Binder design against the DUF3427 domain-containing protein from Arthrobacter

Target sequence: MCAETATDAFFVTLEKDEKERAASIMYKDYAMSPEVFHWESQNATSPESVTGQRYINHKSLGSKVLLFTRRRQRDENGMTMPYTCLGQLDYVSHSGSKPVGIVWKLHRAMPADVYVEASAVAQ

Starting minibinder, 72 residues: MLTEKEKIKIVKEDMESLAKSLKSKYKEIFENVKIRVTIEKESDDLIEAVLIIELENENSIKFYSKVIRYTF

Predicted starting complex, target first:
């Protein structure tokens, strides 16, 4: 039997690189407001899957969801950029399947500079 | 207002939780999983955590790292 984890962690690189943009990959992870973040699951996840249910019901399961973001993978010198911890998320709603899009509410508003970056990627 | 001790405690507790979750996930694939966490104060309001993830099976040993910043 697999042990249930008490924490799920999302590591998000907000801006797509040139190859991803050339392939018409849409931005799927973005801020809707300083306290609201849209996130897309892995392709295999549906609302009905074990993983999907874990996200949707995380509060009743007693598990935490943490969000970590960075603007890009690498800076102008080619060095890997660090993530910023944006803290805990609460499930609000979802849409779609395989992948499922989930609207998350942050416990704390994003820092202003992060919000500008995270909302700009949504076009 | 959080003291420095309280800020470091928050980061430590988060990283311990994260490390436990990652170990559980990686142990489904790898024989041995070791995660080491280093936490350093960079300035009055910035704490940086580095996770070093070591994944081992019969054929190889792999190292990954994640650098995470907390601003208070």
């Amino acid at each position: 039997m697999c042990a249930e984890t008490a924490t799920d962690a999302f590591f998000v690189t907000l801006e797509k690189d040139e190859k991803e943009r050339a392939a018409s990959i849409m931005y799927k992870d973005y801020a809707m407001s300083p306290e609201v973040f849209h996130w897309e699951s892995q392709n295999a996840t549906s609302p009905e899957s074990v993983t999907g249910q874990r996200y949707i019901n995380h509060k009743s399961l007693g598990s935490k969801v943490l969000l970590f973001t960075r603007r890009r993978q690498r800076d102008e010198n080619g060095m890997t950029m660090p993530y910023t911890c944006l803290g805990q998320l609460d499930y609000v709603s979802h849409s779609g399947s395989k992948p499922v899009g989930i609207v998350w509410k942050l416990h704390r508003a994003m820092p202003a500079d992060v919000y500008v970056e995270a909302s700009a990627v949504a076009q | 207002m959080l003291t420095e001790k309280e800020k470091i405690k928050i980061v430590k507790e988060d990283m311990e939780s994260l490390a436990k979750s990652l170990k559980s996930k990686y142990k489904e694939i790898f024989e041995n999983v070791k995660i080491r966490v280093t936490i350093e104060k960079e300035s009055d309001d910035l704490i940086e955590a580095v996770l070093i993830i070591e994944l081992e099976n019969e054929n190889s040993i792999k190292f990954y790292s994640k650098v995470i910043r907390y601003t208070f």

The site is built mostly from strands. From the binder's first helix, Asp14, Met15 and Leu18 cover a hydrophobic patch of target Phe11, Leu66 and Phe68, while binder Ser17 and Ser21 meet target Thr7. The binder's third strand lies against the same patch and makes backbone hydrogen bonds with target Tyr83 and Cys85. Every structure and binding outcome here is computed rather than measured.

1. D14E lengthens binder Asp14, a helix residue resting on target Leu66. Given D14E, the design is expected to fall far short of the running best, here the starting binder. No reliable binding pose emerges, so contacts cannot explain why one extra methylene costs so much.

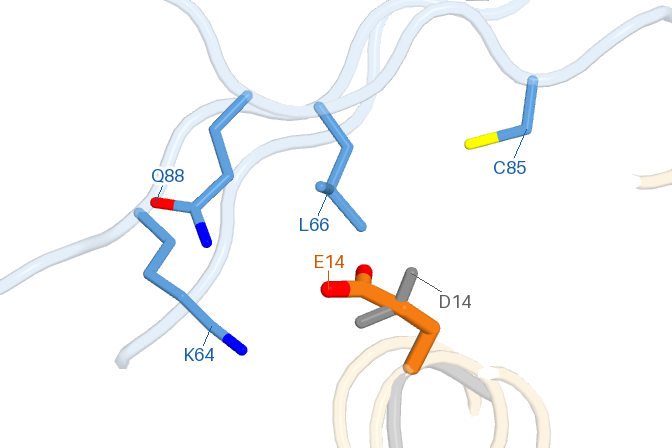
D14E laid onto the earlier pose near target Lys64, Leu66, Cys85 and Gln88, with the old side chain gray, the new one orange and target residues blue. Throughout, dashed lines are the polar contacts of just the one model drawn; the description keeps to bonds found in a majority of the models.

2. S17T adds a methyl group to binder Ser17, which touches target Thr7 from the helix. Predicted binding strength seems lower than for the running best. The binder's placement becomes uncertain, perhaps because a beta-branched side chain suits this helical position poorly.

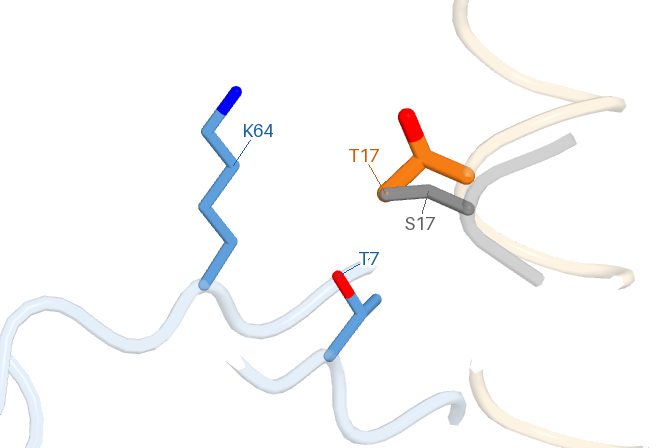
S17T with target Thr7 and Lys64.

3. M15F puts an aromatic ring at binder Met15, a helix residue lying against target Phe68. The binder with M15F is predicted to underperform the running best by a wide margin. It finds no dependable pose; a rigid ring may not fit where methionine can bend.

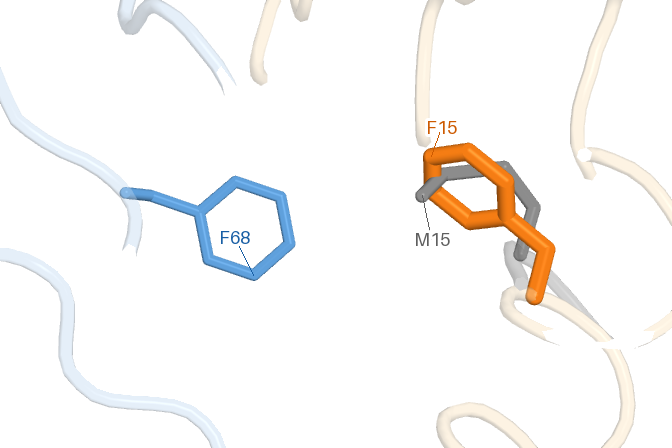
M15F beside target Phe68.

4. R69A truncates binder Arg69, a third-strand residue that contacts target Pro82 and shares backbone hydrogen bonds with target Tyr83 and Cys85. Modelled recognition of the target is much poorer, with no well-defined complex. Alanine retains the backbone groups, so the side chain probably matters too.

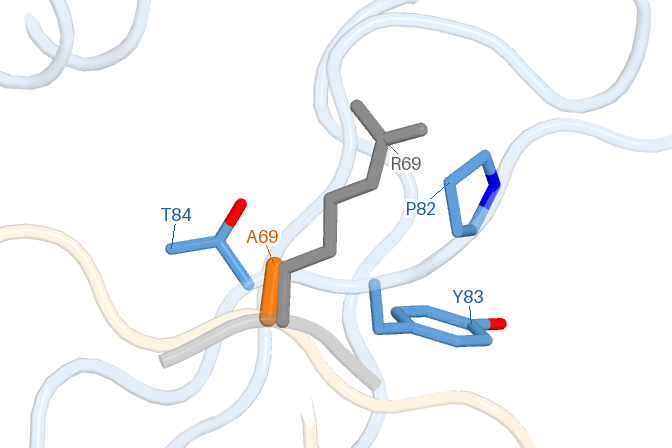
R69A with target Pro82, Tyr83 and Thr84.

5. N59K places a positive charge at binder Asn59, a loop residue with no consistent target contact. Given N59K, the design is expected to far surpass the running best in binding, and the substitution is carried forward. Lys59 makes no consistent contact either, but binder Phe72 now lies against target Arg108. The benefit appears indirect, and the contacts do not reveal its mechanism.

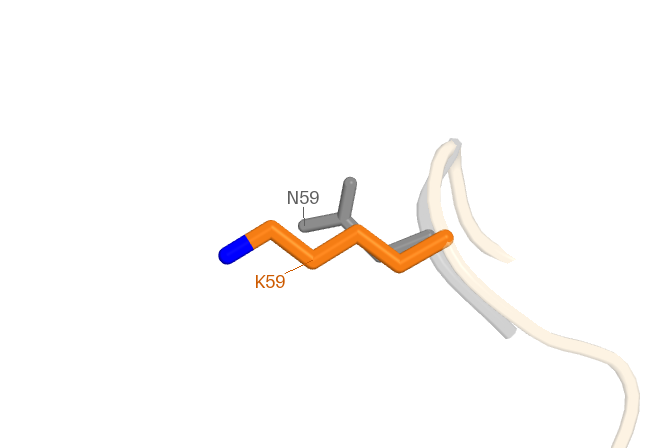
N59K, with the old binder laid onto the new pose and no target residue close enough to draw.

6. M15W brings a bulky indole to binder Met15, the helix contact for target Phe68. Computed binding strength seems far lower than for the running best, and the pose is unresolved. Together with M15F, this suggests that the position has little room for aromatic rings.

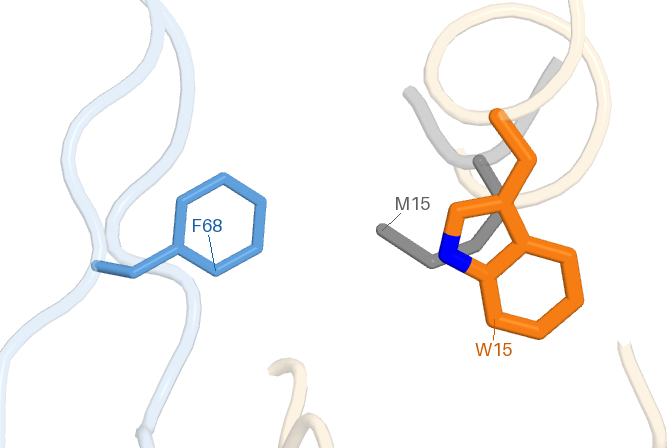
M15W beside target Phe68.

7. D14E, now alongside Lys59, again extends binder Asp14 where it touches target Leu66. This design is predicted to outbind the running best, which becomes N59K+D14E. Glu14 keeps the Leu66 contact and forms a salt bridge with target Arg108, probably through its longer reach, while binder Val67 loses its packing against target Pro82. Only N59K separates this design from design 1, so a substitution's effect can reverse with its background.

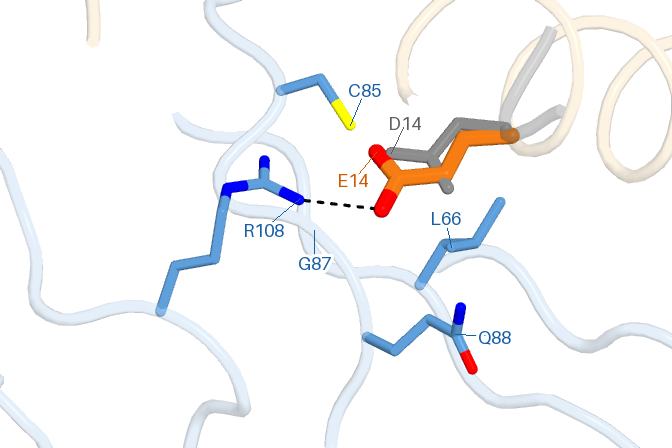
D14E with target Leu66, Cys85, Gly87, Gln88 and Arg108.

8. L18W enlarges binder Leu18, which sits on the helix against target Phe11 and Phe68. Predicted recognition of the target is far poorer. No clear pose remains, plausibly because tryptophan crowds the two target rings.

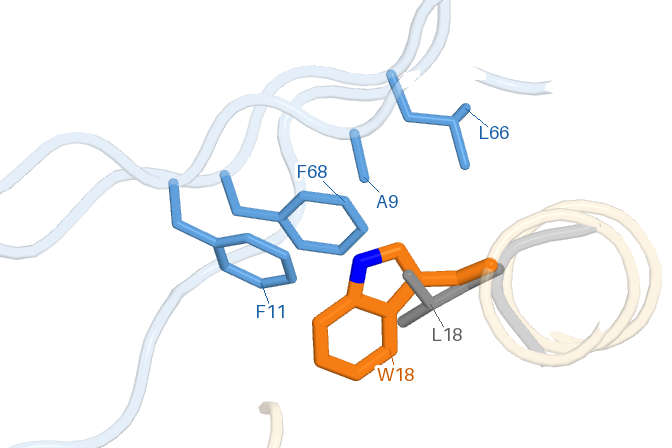
L18W laid onto the earlier pose, with target Ala9, Phe11, Leu66 and Phe68.

9. V67M lengthens binder Val67, a third-strand residue that now only grazes target Pro82 and Tyr83. Given V67M, binding is expected to fall far short of the running best. Met67 packs against Pro82 and makes a backbone hydrogen bond with Tyr83. On the binder's helix, Ser17 trades packing for a hydrogen bond to target Thr7, and Leu18 gains target Thr7 and Ala9. However, target Arg108 loses both its contact with binder Ile10 and its salt bridge to binder Glu14, losses that may outweigh the gains.

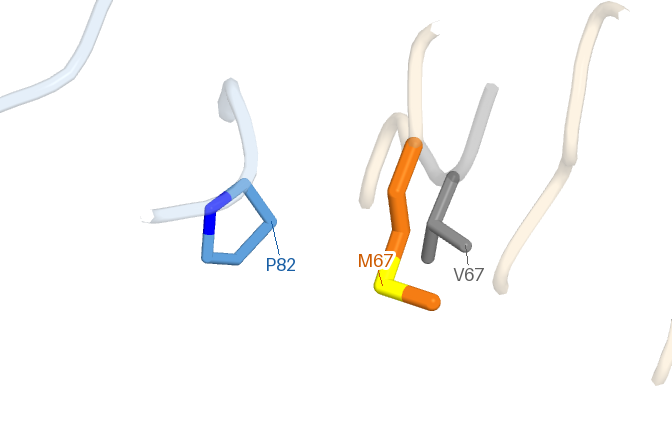
V67M beside target Pro82.

10. R69M puts a long, neutral side chain at binder Arg69, which touches target Pro82 and pairs with the target backbone. Predicted binding strength seems far lower than for the running best, and the placement is unreliable. Since neither alanine nor methionine serves, arginine's charged tip may matter, although no salt bridge is seen.

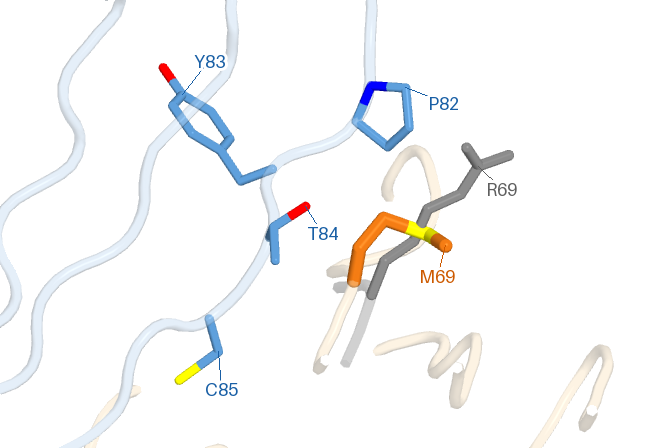
R69M laid onto the earlier pose, with target Pro82, Tyr83, Thr84 and Cys85.

11. I10Q introduces a polar amide at binder Ile10, a helix residue lying against target Arg108. The binder with I10Q is predicted to underperform the running best greatly. No convincing complex forms; isoleucine may provide a nonpolar support for the arginine that glutamine cannot.

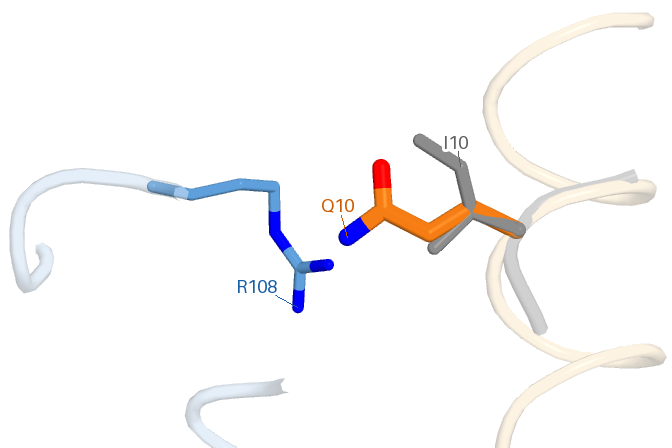
I10Q laid onto the earlier pose, beside target Arg108.

12. L18M gives binder Leu18, against target Phe11 and Phe68, an unbranched replacement of similar size. Modelled recognition is much poorer, and the pose is uncertain. With tryptophan also disfavored, the patch seems to need leucine's shape as well as its hydrophobicity.

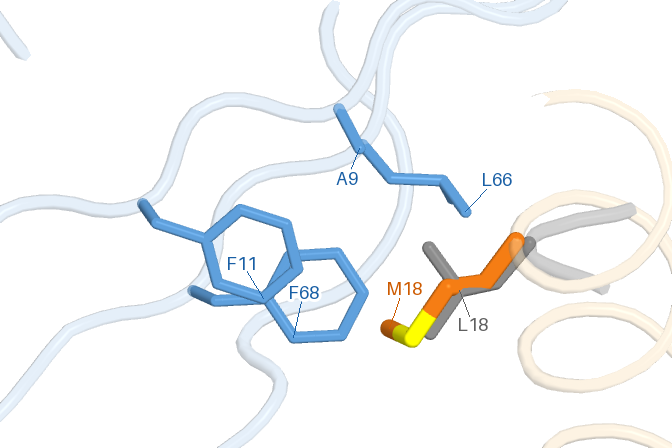
L18M laid onto the earlier pose, with target Ala9, Phe11, Leu66 and Phe68.

13. V67A shrinks binder Val67, which lightly brushes target Pro82 and Tyr83. Given V67A, binding is expected to fall far below that of the running best, with no settled pose. Both alanine and methionine lack valine's beta branch, which favors strands and may hold this one in shape.

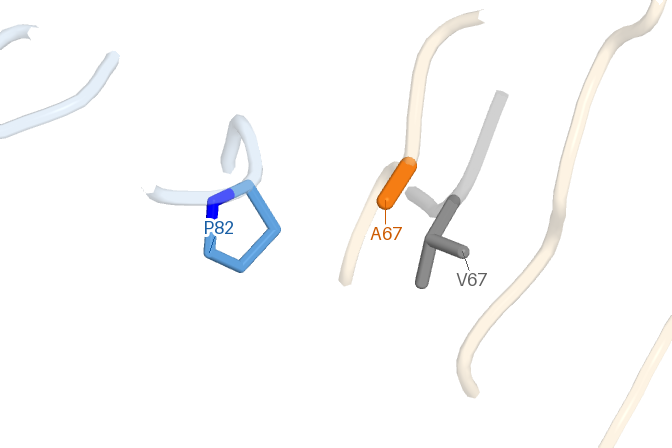
V67A beside target Pro82.

14. I10L moves the branch point of binder Ile10, next to target Arg108. Computed binding strength seems far lower than for the running best, and the binder cannot be placed reliably. Leucine is nonpolar yet fares poorly like glutamine, suggesting that isoleucine's particular shape counts.

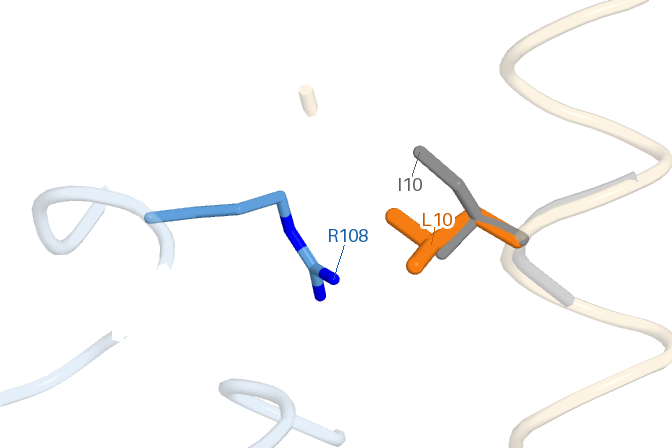
I10L laid onto the earlier pose, beside target Arg108.

15. E14F puts a ring at binder Glu14, which touches target Leu66 and forms the salt bridge with target Arg108. The design is predicted to underperform the running best severely. The binder adopts a different pose, with Phe14 against target Phe68. Removing the charge pair may free it to shift across the hydrophobic patch.

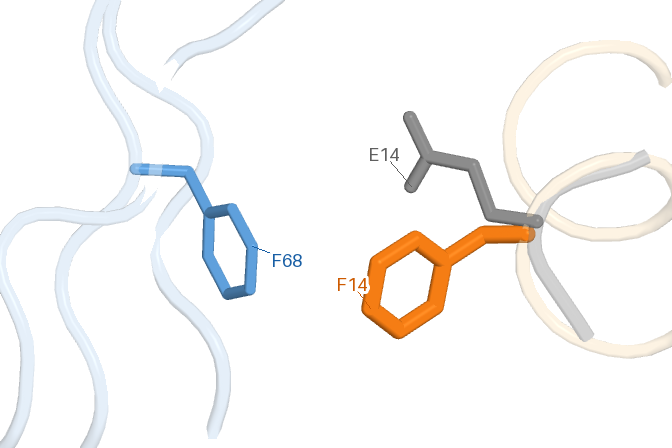
E14F beside target Phe68, with the old binder laid onto the new pose.

16. S21F puts a ring at binder Ser21, a helix residue that touches target Thr7 and hydrogen-bonds to its backbone. Predicted recognition of the target is better, and the running best becomes N59K+D14E+S21F. Phe21 gives up the hydrogen bond but spreads across target Thr7, Asp8 and Ala9. Covering more of this strand probably repays the loss.

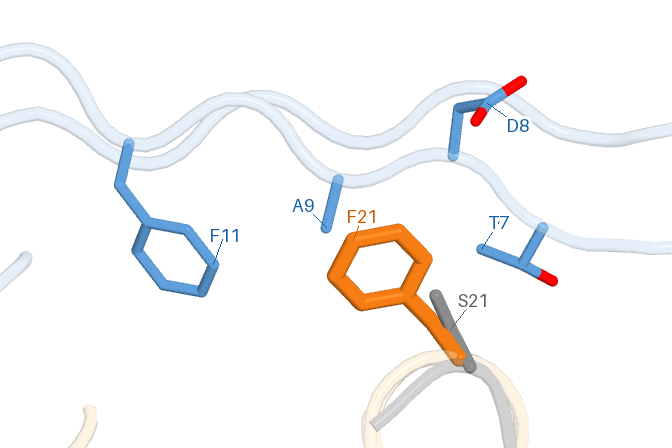
S21F with target Thr7, Asp8, Ala9 and Phe11.

17. E14F, now alongside Phe21, again replaces binder Glu14, the partner of target Leu66 and Arg108. Given E14F, binding is expected to fall far short of the running best. Phe14 contacts target Leu66, Cys85, Gly87 and Gln88, and binder Val67 gains a backbone hydrogen bond with target Tyr83. But the salt bridge disappears, and binder Ile10, Met15 and Ser17 lose their packing against target Arg108, Phe68 and Thr7, respectively. As in design 15, glutamate appears to keep the helix in place.

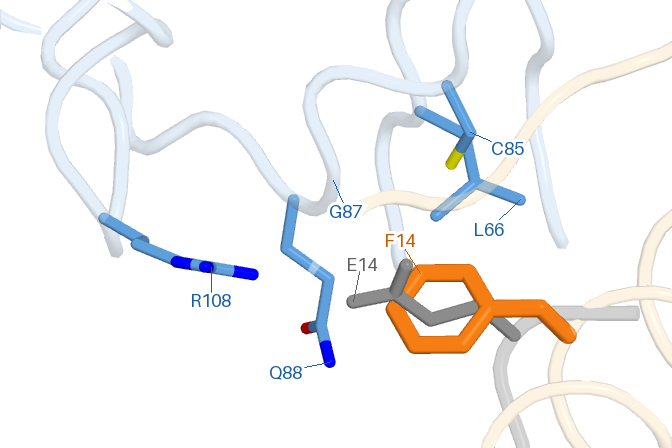
E14F with target Leu66, Cys85, Gly87, Gln88 and Arg108.

18. S17A removes the hydroxyl from binder Ser17, beside target Thr7. The binder with S17A roughly matches the running best in predicted binding, and the substitution is not kept. Ala17 still touches Thr7. Taken with S17T on the starting background, this suggests that small size matters more than the hydroxyl.

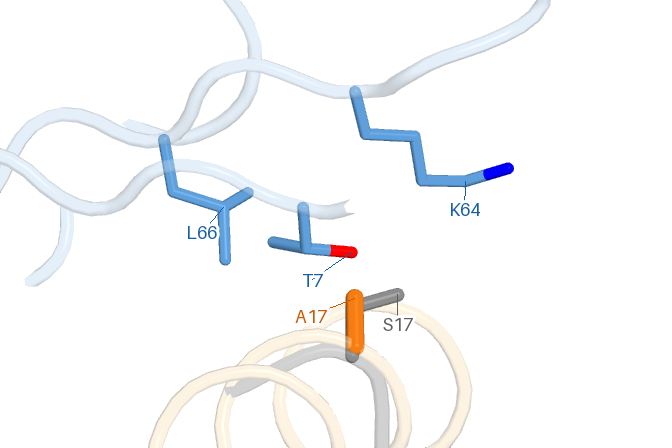
S17A with target Thr7, Lys64 and Leu66.

The best design overall is D14E+S21F+N59K, which has a confidently modelled interface and is predicted to bind far better than the start.

Its sequence: MLTEKEKIKIVKEEMESLAKFLKSKYKEIFENVKIRVTIEKESDDLIEAVLIIELENEKSIKFYSKVIRYTF

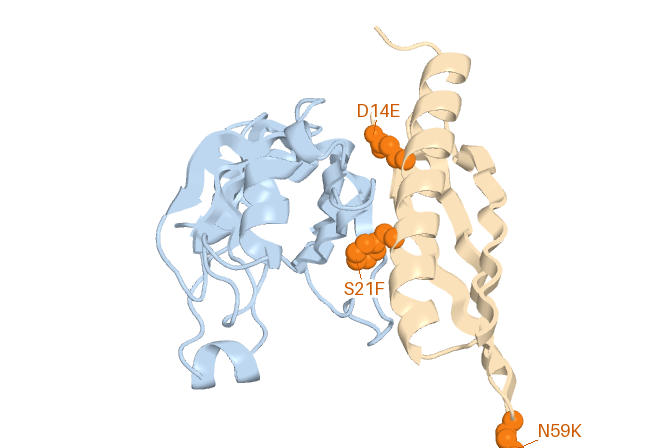
The whole final complex, with the target pale blue, the binder pale orange and the side chains that differ from the start as orange spheres.

For this target, the predictions favor a binder helix with closely fitted nonpolar side chains: Ile10 against target Arg108, Met15 against target Phe68, and Leu18 against target Phe11 and Phe68. They also favor a small residue at binder position 17, phenylalanine at 21 to cover target Thr7 through Ala9, and glutamate at 14 to pair with target Arg108. That glutamate helps only once the binder's loop carries Lys59.

On the binder's third strand, they favor keeping Val67 and Arg69, with the latter's backbone bonds to target Tyr83 and Cys85. Binder Lys66, Ile68, Tyr70 and Phe72 complete the interface, though no substitution tests them. The changes to avoid are phenylalanine at 14, aromatic rings at 15 or 18, threonine at 17, and even conservative-looking replacements at 10, 18, 67 or 69. Extra contacts are not favored when they cost the helix its hold on target Arg108.